# Mutations in an antibody Fv directed at an ABM domain-containing protein

The starting design is an antibody Fv that sits across two helical stretches and a neighbouring loop of its target, an ABM domain-containing protein. All structures and mutation effects described here are computed, not measured.

Target sequence: MTGSGPRDVTYRRWRLRPGVPAEAVRDLLRARIAPHYRTLDPAVELDLEQLQDAAAVLAIARWPDRTSYDRATQGPAYQAWLEAYRPILDEWDRLVEFETEWFTRGLL

Starting design: VH: EVQLVESGGGLVQPGGSLRLSCAASGFTISKYHMTWVRQAPGKGLEWVSVITKRGNTYYADSVKGRFTISRHNSKNTLFLQMNSLRAEDTAVYYCAREDSGIPLAVWGQGTTVTVSS VL: DIQMTQSPSSLSASVGDRVTITCRASQSVYSFLNWYQQKPGKAPKLLIFAASFLQTGAPSRFSGSGSGTDFTLTISSLQPEDFATYYCQQDDRLDSLTFGQGTKLEIK

Folding the sequences together gives this model.
Amino acid sequence: MTGSGPRDVTYRRWRLRPGVPAEAVRDLLRARIAPHYRTLDPAVELDLEQLQDAAAVLAIARWPDRTSYDRATQGPAYQAWLEAYRPILDEWDRLVEFETEWFTRGLL
Amino acid sequence: EVQLVESGGGLVQPGGSLRLSCAASGFTISKYHMTWVRQAPGKGLEWVSVITKRGNTYYADSVKGRFTISRHNSKNTLFLQMNSLRAEDTAVYYCAREDSGIPLAVWGQGTTVTVSS
Amino acid sequence: DIQMTQSPSSLSASVGDRVTITCRASQSVYSFLNWYQQKPGKAPKLLIFAASFLQTGAPSRFSGSGSGTDFTLTISSLQPEDFATYYCQQDDRLDSLTFGQGTKLEIK
């Protein structure tokens, strides 16, 4: 836990494709997505929650602060990071379909 | 209606090359994972290759380095370039499409490749 | 690679029979197991995906069950058009799809 400021949070809602167990999505996130994000910023926290009233999951990325987010998501290193992410996203695409996203900034 | 039509099969000598085509209609090919599957005479089904909607390509070990999957989005056509052909590549080659995460939901009727002296 | 073993390799049955075909994976594939029907000279046709989901247009007499390593295709009352070869196929990863060797269902 870094000791400062409000966090910037990205939320992405993903519909589970027919027959896909949420456990498979969790396992892919844990095994490949979370480690990949740590190469971008080791302080970013990922979480995954299953919606109780829909066949969908909520992927959550919590950034330490806005400066951390802005610094991590720009430049040649970020472009290389995106290219290395594409095979992981190929597997992700088999499991889920994107529905919506939103962004928040912590007030506390 | 969604259709896949393979073409380009034929007789070729070992070590030769052949290019298969799969013409797609009723959908935009670049929005789906597209797959080649083959079946040797009297044998079962064998996955060959996939090109994902993101453009990444993957191959079975038996064809890696010899076969290249590609697509021409403006022609709505999938291709399989087959080089250094061997007798064991003799098969009917099918192209197939996923359907919203349902793998291999749509198939063409196949094109026959025979590798023989 | 994940090996898929079907049993039996062939069987003879009469119209109206209940038929069961099994498929075993060499390691867990979760529920990423599909069943195909193939008639001579024709392309395979998807019957069941994600272990137990009936594909649109497939007859309701077909059902699938199982998870992990052991899977079953059941035909509740065999019809004349069901005499064909049946394949299971795992797609746990998109770069390592494997099919079972097939089960030929013949008329008795």

Binder residues are marked HC (heavy chain) or LC (light chain) and numbered sequentially along each chain; unmarked residues belong to the target. HC CDR-H2 faces the helix running from Arg86 to Leu95, where HC Thr52, HC Asn56 and HC Tyr58 hydrogen-bond to Asp90. LC CDR-L3 meets Glu91 and Arg94 on the same helix, CDR-L1 reaches Ala24 and Asp27 on the other, and CDR-L2 lies against the loop at Gly19. Each variant is compared with the parent sequence, the best design up to that point.

## HC His33→Glu/HC Arg54→Tyr

HC His33 grazes Asp90, Asp93 and Arg94. HC Arg54 forms a salt bridge with Asp93, a backbone hydrogen bond with Arg86 and a contact with Leu89. Against the parent sequence, the variant is predicted to bind far more weakly, and it has no reliable pose. Removing a positive charge and adding a negative one probably suits this acidic patch poorly.

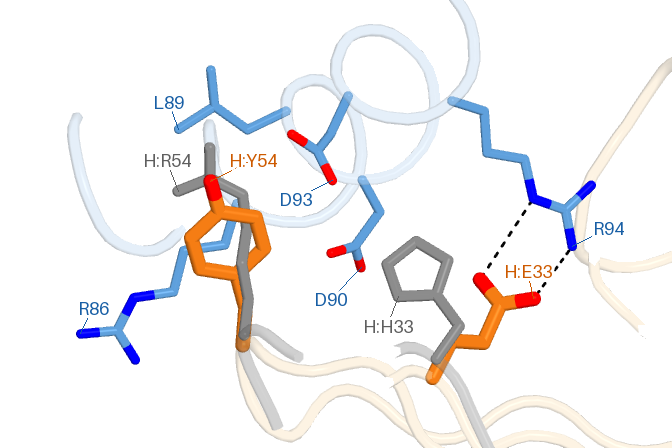
HC Arg54→Tyr/HC His33→Glu near Asp90 and Asp93, with old side chains gray, new ones orange and target residues blue. Throughout, dashed lines are the polar contacts of just the one model drawn; the text counts only contacts that most of the models share.

## HC Ser100→Thr/LC Asp91→Gly/LC Arg93→Leu

HC Ser100 skims Arg17 and Pro18, LC Asp91 makes a backbone hydrogen bond to Arg94, and LC Arg93 pairs with Glu91 while lying near Arg32. The prediction flags a possible large affinity loss. The complex is too uncertain to show which mutation is responsible.

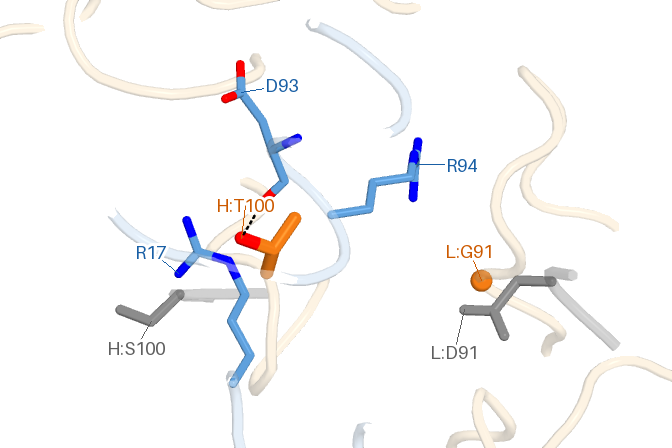
HC Ser100→Thr/LC Asp91→Gly with Arg17, Asp93 and Arg94.

## LC Ser31→Asp/LC Phe53→Met

Both positions face Gly19, which LC Ser31 brushes and LC Phe53 rests against. With these mutations in place, predicted binding is stronger, and the variant becomes the parent sequence. LC Asp31 lightly touches Gly19 and Pro21, as LC Met53 does Pro18 and Gly19. Such faint contacts do not explain the gain.

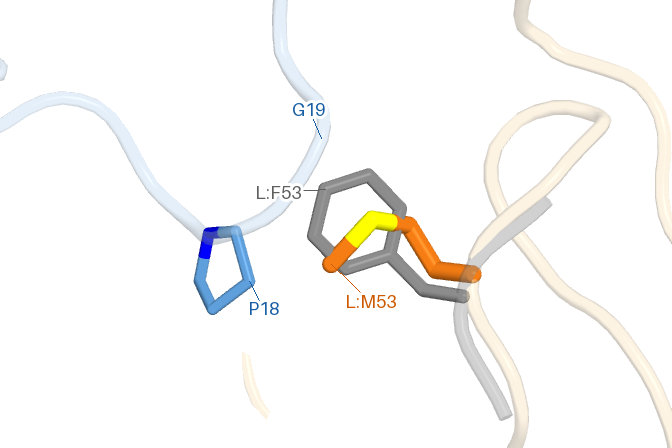
LC Phe53→Met beside Pro18 and Gly19.

## HC Gly101→Gln/LC Arg93→Ile

HC Gly101 just reaches Arg17 and Arg94; LC Arg93 is the partner of Glu91 in the starting design. Relative to the parent sequence, modelled binding is far weaker, with no dependable placement. Crowding at the former glycine or loss of the charge could contribute.

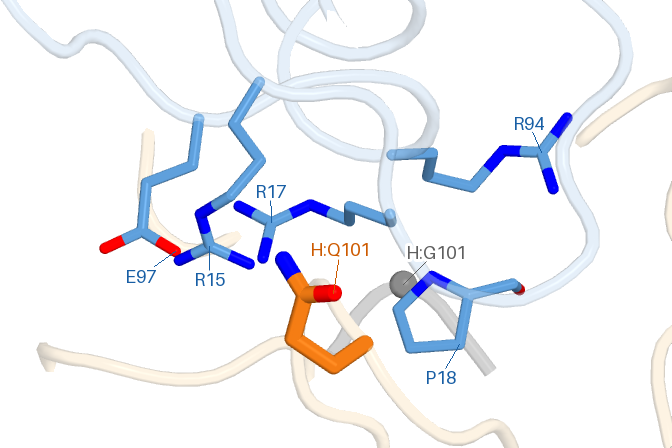
HC Gly101→Gln, laid onto the parent pose near Arg17 and Arg94.

## HC Thr52→Arg/LC Asp95→Glu

HC Thr52 sits against Asp90 and hydrogen-bonds to it, while LC Asp95 lies near the similarly charged Glu91. A large affinity loss is flagged as possible in the prediction, and the pose is unresolved. Arginine may be too long for the threonine's place despite its complementary charge, and glutamate keeps the acid near Glu91.

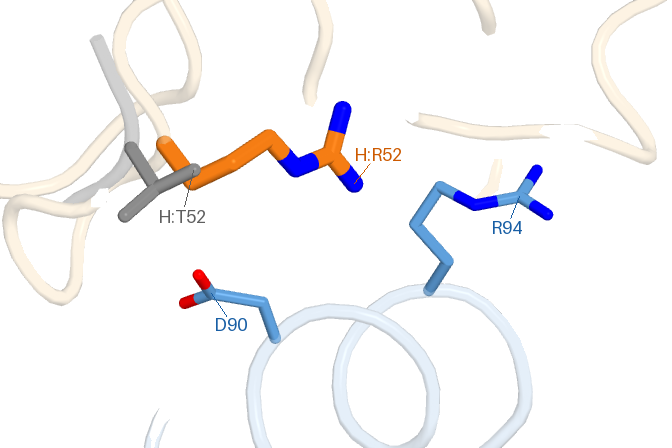
HC Thr52→Arg, laid onto the parent pose beside Asp90 and Arg94.

## HC Ser100→Gln

HC Ser100, in CDR-H3, has only marginal contact with Arg17. With glutamine in place, binding is expected to be much weaker than for the parent sequence. No trustworthy pose emerges, and the serine's slight contact does not account for this sensitivity.

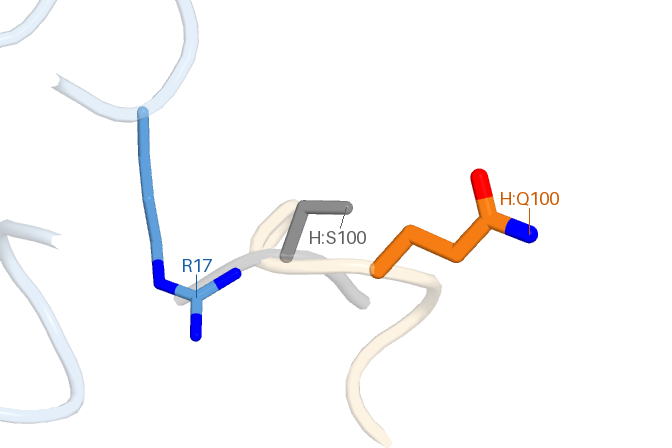
HC Ser100→Gln with Arg17.

## LC Asp31→Ser/LC Asp91→Ser/LC Asp92→Arg

LC Asp31 grazes Gly19 and Pro21. LC Asp91 and LC Asp92 make backbone hydrogen bonds to Arg94, and the former adds a salt bridge. Compared with the parent sequence, predicted binding is stronger, and all three mutations are carried forward.

The restored LC Ser31 hydrogen-bonds to the Gly19 backbone. LC Ser91 keeps the backbone bond without the salt bridge, and LC Arg92 only brushes Glu91 and Arg94. HC Lys53 gains a salt bridge with Asp93 and HC His33 settles against Asp90, although HC Tyr58 loses its bond there. A less negative light chain may better suit this acid-rich surface, but no single mutation can be credited.

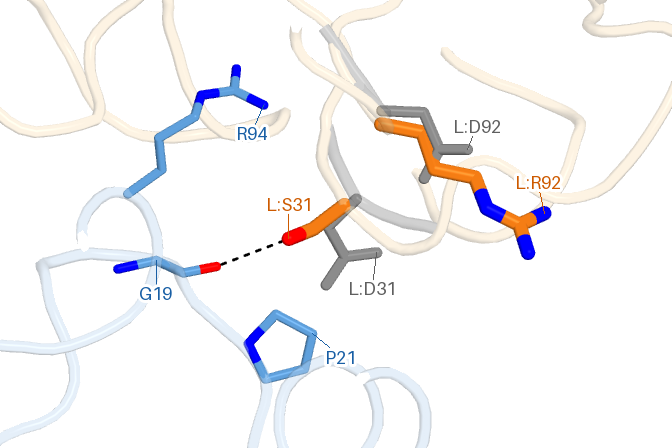
LC Asp31→Ser/LC Asp92→Arg with Gly19, Pro21 and Arg94.

## LC Met53→Tyr/LC Ser91→Asp

LC Met53 now lies against Pro18 and Gly19, and LC Ser91 holds its backbone bond to Arg94. The prediction points to a possible steep drop in affinity. This comes despite a new hydrogen bond from LC Tyr53 to the Gly19 backbone and a salt bridge from LC Asp91 to Arg94. HC His33 loses its packing with Asp90 and Arg94, and HC Arg54 its bond to the Leu89 backbone, suggesting that the local gains come at the heavy chain's expense.

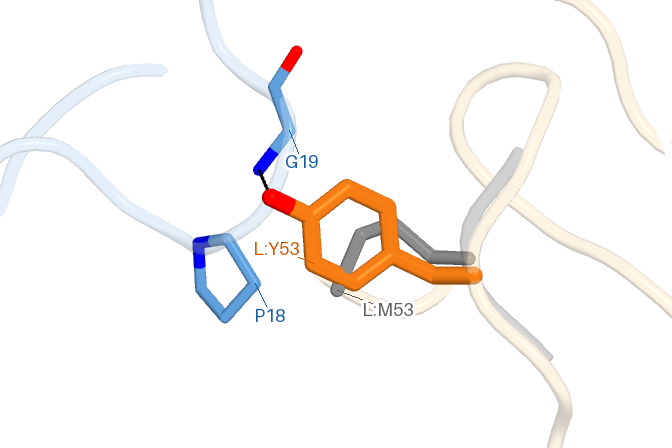
LC Met53→Tyr beside Pro18 and Gly19.

## HC Arg54→Tyr/HC Gly55→Leu/LC Ser91→Thr

HC Arg54 now bridges both Asp90 and Asp93 while lying along Arg86 and Leu89. HC Gly55 skims Arg86, and LC Ser91 bonds to Arg94. With these mutations, computed binding is far weaker and the Fv cannot be placed reliably. Tyrosine's inability to form the salt bridges is a plausible cause, though it is not isolated.

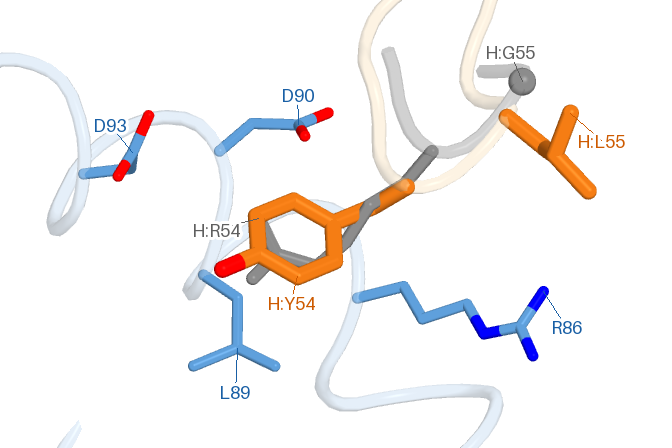
HC Arg54→Tyr/HC Gly55→Leu with Arg86, Leu89, Asp90 and Asp93.

## HC Asn56→Thr

HC Asn56 contacts Pro87 and hydrogen-bonds to Asp90. Against the parent sequence, the variant is predicted to bind more strongly, and the mutation is kept. HC Thr56 only grazes those residues, so local contacts do not explain the gain. LC Asp95 is no longer close to Glu91, which may reflect a small shift that eases repulsion.

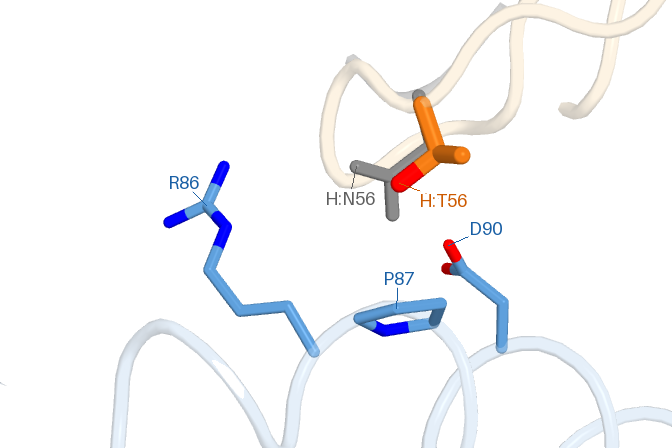
HC Asn56→Thr with Arg86, Pro87 and Asp90.

## HC Gly55→Tyr/LC Ser31→Gly/LC Phe32→Tyr

HC Gly55 borders Arg86, LC Ser31 bonds to the Gly19 backbone, and LC Phe32 nestles against Val20, Ala24 and Leu95. The predicted flag is a possible large affinity loss, with no well-defined pose. A hydroxyl in that nonpolar patch, the missing serine bond or added bulk in CDR-H2 could each be responsible.

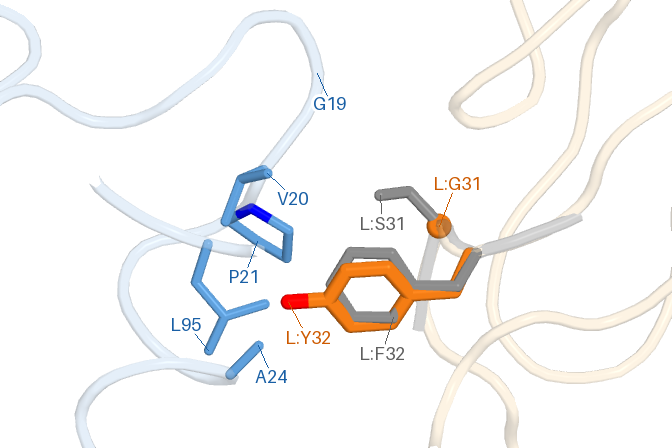
LC Phe32→Tyr/LC Ser31→Gly, laid onto the parent pose near Gly19, Val20, Ala24 and Leu95.

## LC Leu94→Glu

LC Leu94 lies across Asp90, Glu91 and Arg94, with a backbone hydrogen bond to Glu91. With glutamate in place, predicted binding is much weaker than for the parent sequence. LC Glu94 still touches Glu91 and Arg94 but loses the Asp90 contact and the backbone bond. The two target acids probably repel a carboxylate where they accept a neutral, hydrophobic side chain.

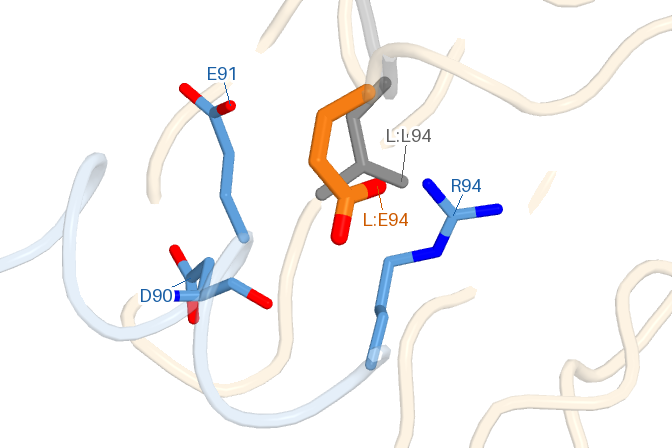
LC Leu94→Glu with Asp90, Glu91 and Arg94.

## HC His33→Gln/LC Ser31→Ala

HC His33 rests against Asp90 and Arg94, and LC Ser31 bonds to Gly19. Relative to the parent sequence, modelled binding is far weaker. HC Gln33 scarcely reaches Arg94, LC Ala31 lacks the bonding hydroxyl, and HC Lys53 loses its salt bridge with Asp93. New hydrogen bonds from HC Thr56 to Asp90 and from HC Ser100 to Arg17 apparently cannot offset loosening on both chains.

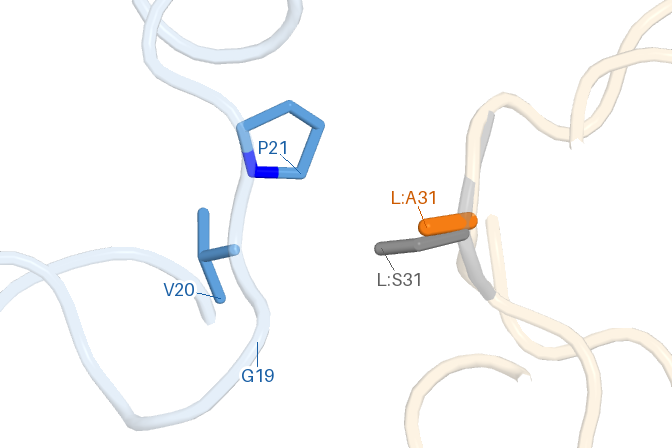
LC Ser31→Ala beside Gly19, Val20 and Pro21.

## HC Gly101→Ser/LC Ser31→Ile/LC Leu94→Gly

HC Gly101 lightly touches Arg17 and Arg94, LC Ser31 bonds to Gly19, and LC Leu94 covers Asp90, Glu91 and Arg94. The prediction flags a possible severe loss of affinity and leaves the pose uncertain. Removing both the serine hydroxyl and the leucine's packing surface may be the cause.

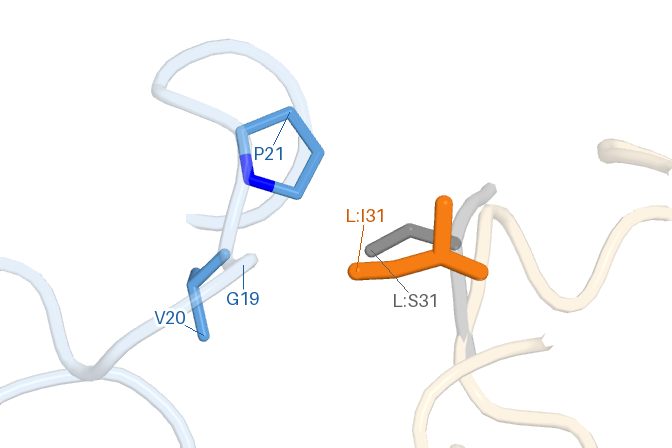
LC Ser31→Ile with Gly19, Val20 and Pro21.

## HC Ser100→His

HC Ser100 still only skims Arg17. With histidine in place, predicted binding is about the same, and the parent sequence is retained. HC His100 gains a backbone hydrogen bond to Arg17 without evident benefit. Since histidine is tolerated and glutamine is not, size alone is unlikely to govern this position.

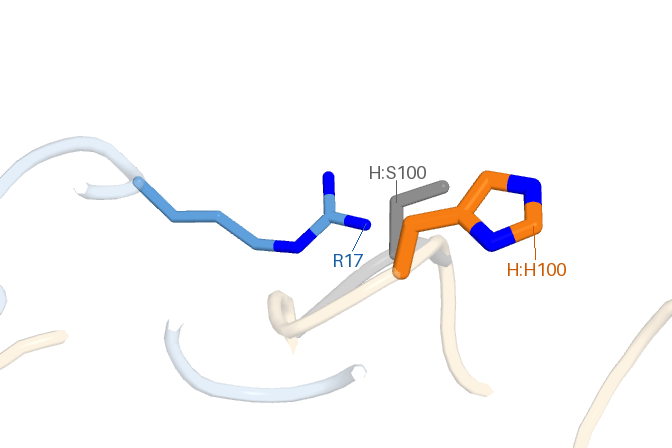
HC Ser100→His beside Arg17.

## HC Arg54→His/HC Gly101→Glu

HC Arg54 pairs with Asp90 and Asp93, while HC Gly101 borders Arg17 and Arg94. Compared with the parent sequence, expected binding is far weaker, and no reliable complex results. Histidine, shorter and mostly neutral, probably cannot replace the salt bridges, and glutamate may not fit despite the nearby arginines.

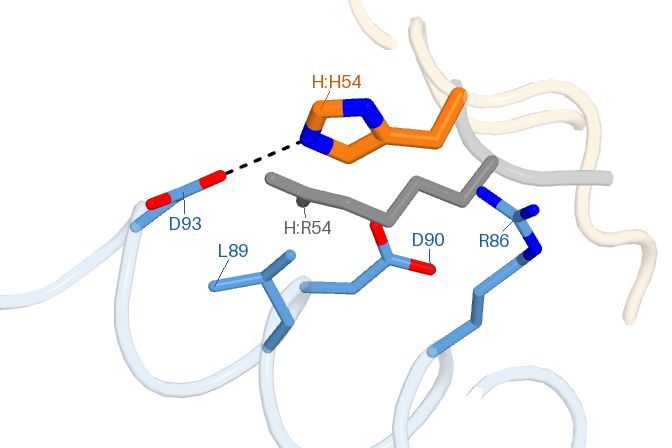
HC Arg54→His with Arg86, Leu89, Asp90 and Asp93.

## LC Tyr30→His/LC Leu94→Asn

LC Tyr30 lies along Glu23, Ala24 and Asp27, hydrogen-bonding to the last; LC Leu94 spans Asp90, Glu91 and Arg94. A possible large affinity loss is flagged in the prediction, and the Fv's placement is unclear. Smaller or more polar residues may reduce packing against both helices.

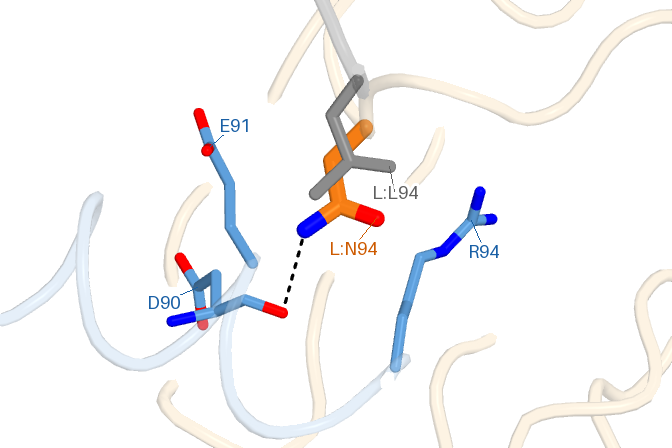
LC Leu94→Asn with Asp90, Glu91 and Arg94.

## HC Thr52→Ser/LC Phe32→Leu

HC Thr52 hydrogen-bonds to Asp90, and LC Phe32 contacts Val20, Ala24 and Leu95. With these mutations, predicted binding is much weaker than for the parent sequence. HC Ser52 preserves the Asp90 contacts, whereas LC Leu32 keeps only Leu95. HC His33 and HC Arg54 also lose contacts, although HC Thr56 and HC Tyr58 gain bonds to Asp90. Loss of the aromatic ring seems the likelier cause, but neither mutation is tested alone.

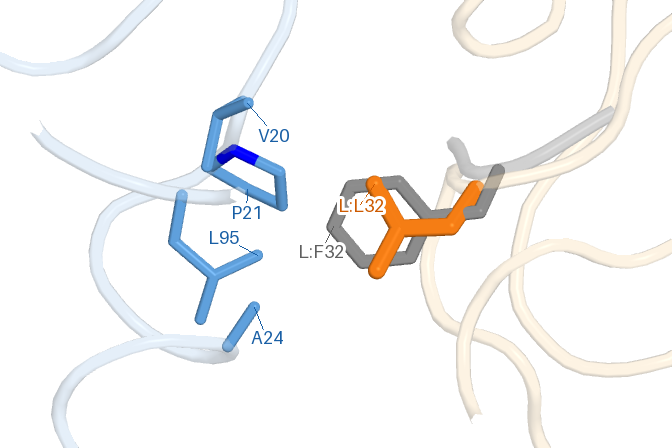
LC Phe32→Leu with Val20, Ala24 and Leu95.

## The resulting design: HC Asn56→Thr/LC Phe53→Met/LC Asp91→Ser/LC Asp92→Arg

The best design overall carries these four mutations, LC position 31 having returned to serine. It is predicted to bind far better than the starting design, and its interface is modelled with confidence.

Final design: VH: EVQLVESGGGLVQPGGSLRLSCAASGFTISKYHMTWVRQAPGKGLEWVSVITKRGTTYYADSVKGRFTISRHNSKNTLFLQMNSLRAEDTAVYYCAREDSGIPLAVWGQGTTVTVSS VL: DIQMTQSPSSLSASVGDRVTITCRASQSVYSFLNWYQQKPGKAPKLLIFAASMLQTGAPSRFSGSGSGTDFTLTISSLQPEDFATYYCQQSRRLDSLTFGQGTKLEIK

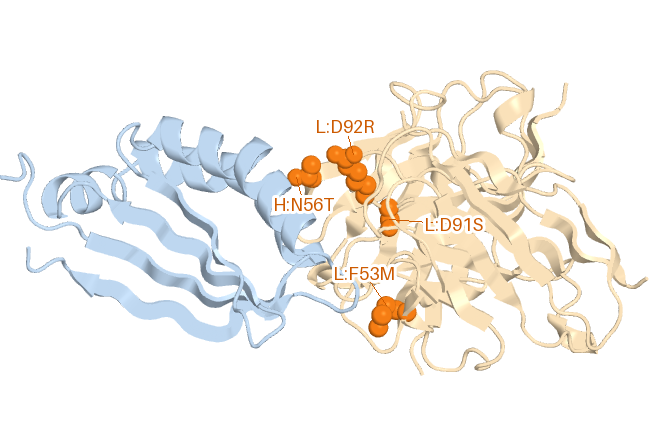
The whole final complex, with the target pale blue, the binder pale orange and side chains that differ from the start as orange spheres.

## What the predictions favor

At Asp90 and Asp93, the predictions favor long, positive side chains, HC Lys53 and HC Arg54, supported by the small hydroxyl residue HC Thr52 and the ring of HC His33. Arg94 is held by a salt bridge from HC Glu98, a backbone bond from LC Ser91 and packing from the hydrophobic LC Leu94. At HC position 56, threonine is preferred to asparagine despite touching less.

On the other side of the site, they favor aromatic residues: LC Phe32 against Val20, Ala24 and Leu95, and LC Tyr30 reaching Asp27. The hydroxyl of LC Ser31 and the flexible LC Met53 meet the loop around Gly19. Most of these preferences rest on combined mutations or modelled contacts and are therefore tentative.

The clearest things to avoid are glutamate at LC position 94 and glutamine at HC position 100, each unfavorable alone. Every variant that replaces HC Arg54, HC Gly55, HC Gly101 or LC Arg93 also fares poorly, though always alongside other mutations. An added hydrogen bond or salt bridge is no guarantee of better predicted binding, especially when it coincides with a looser heavy-chain grip on the acidic helix.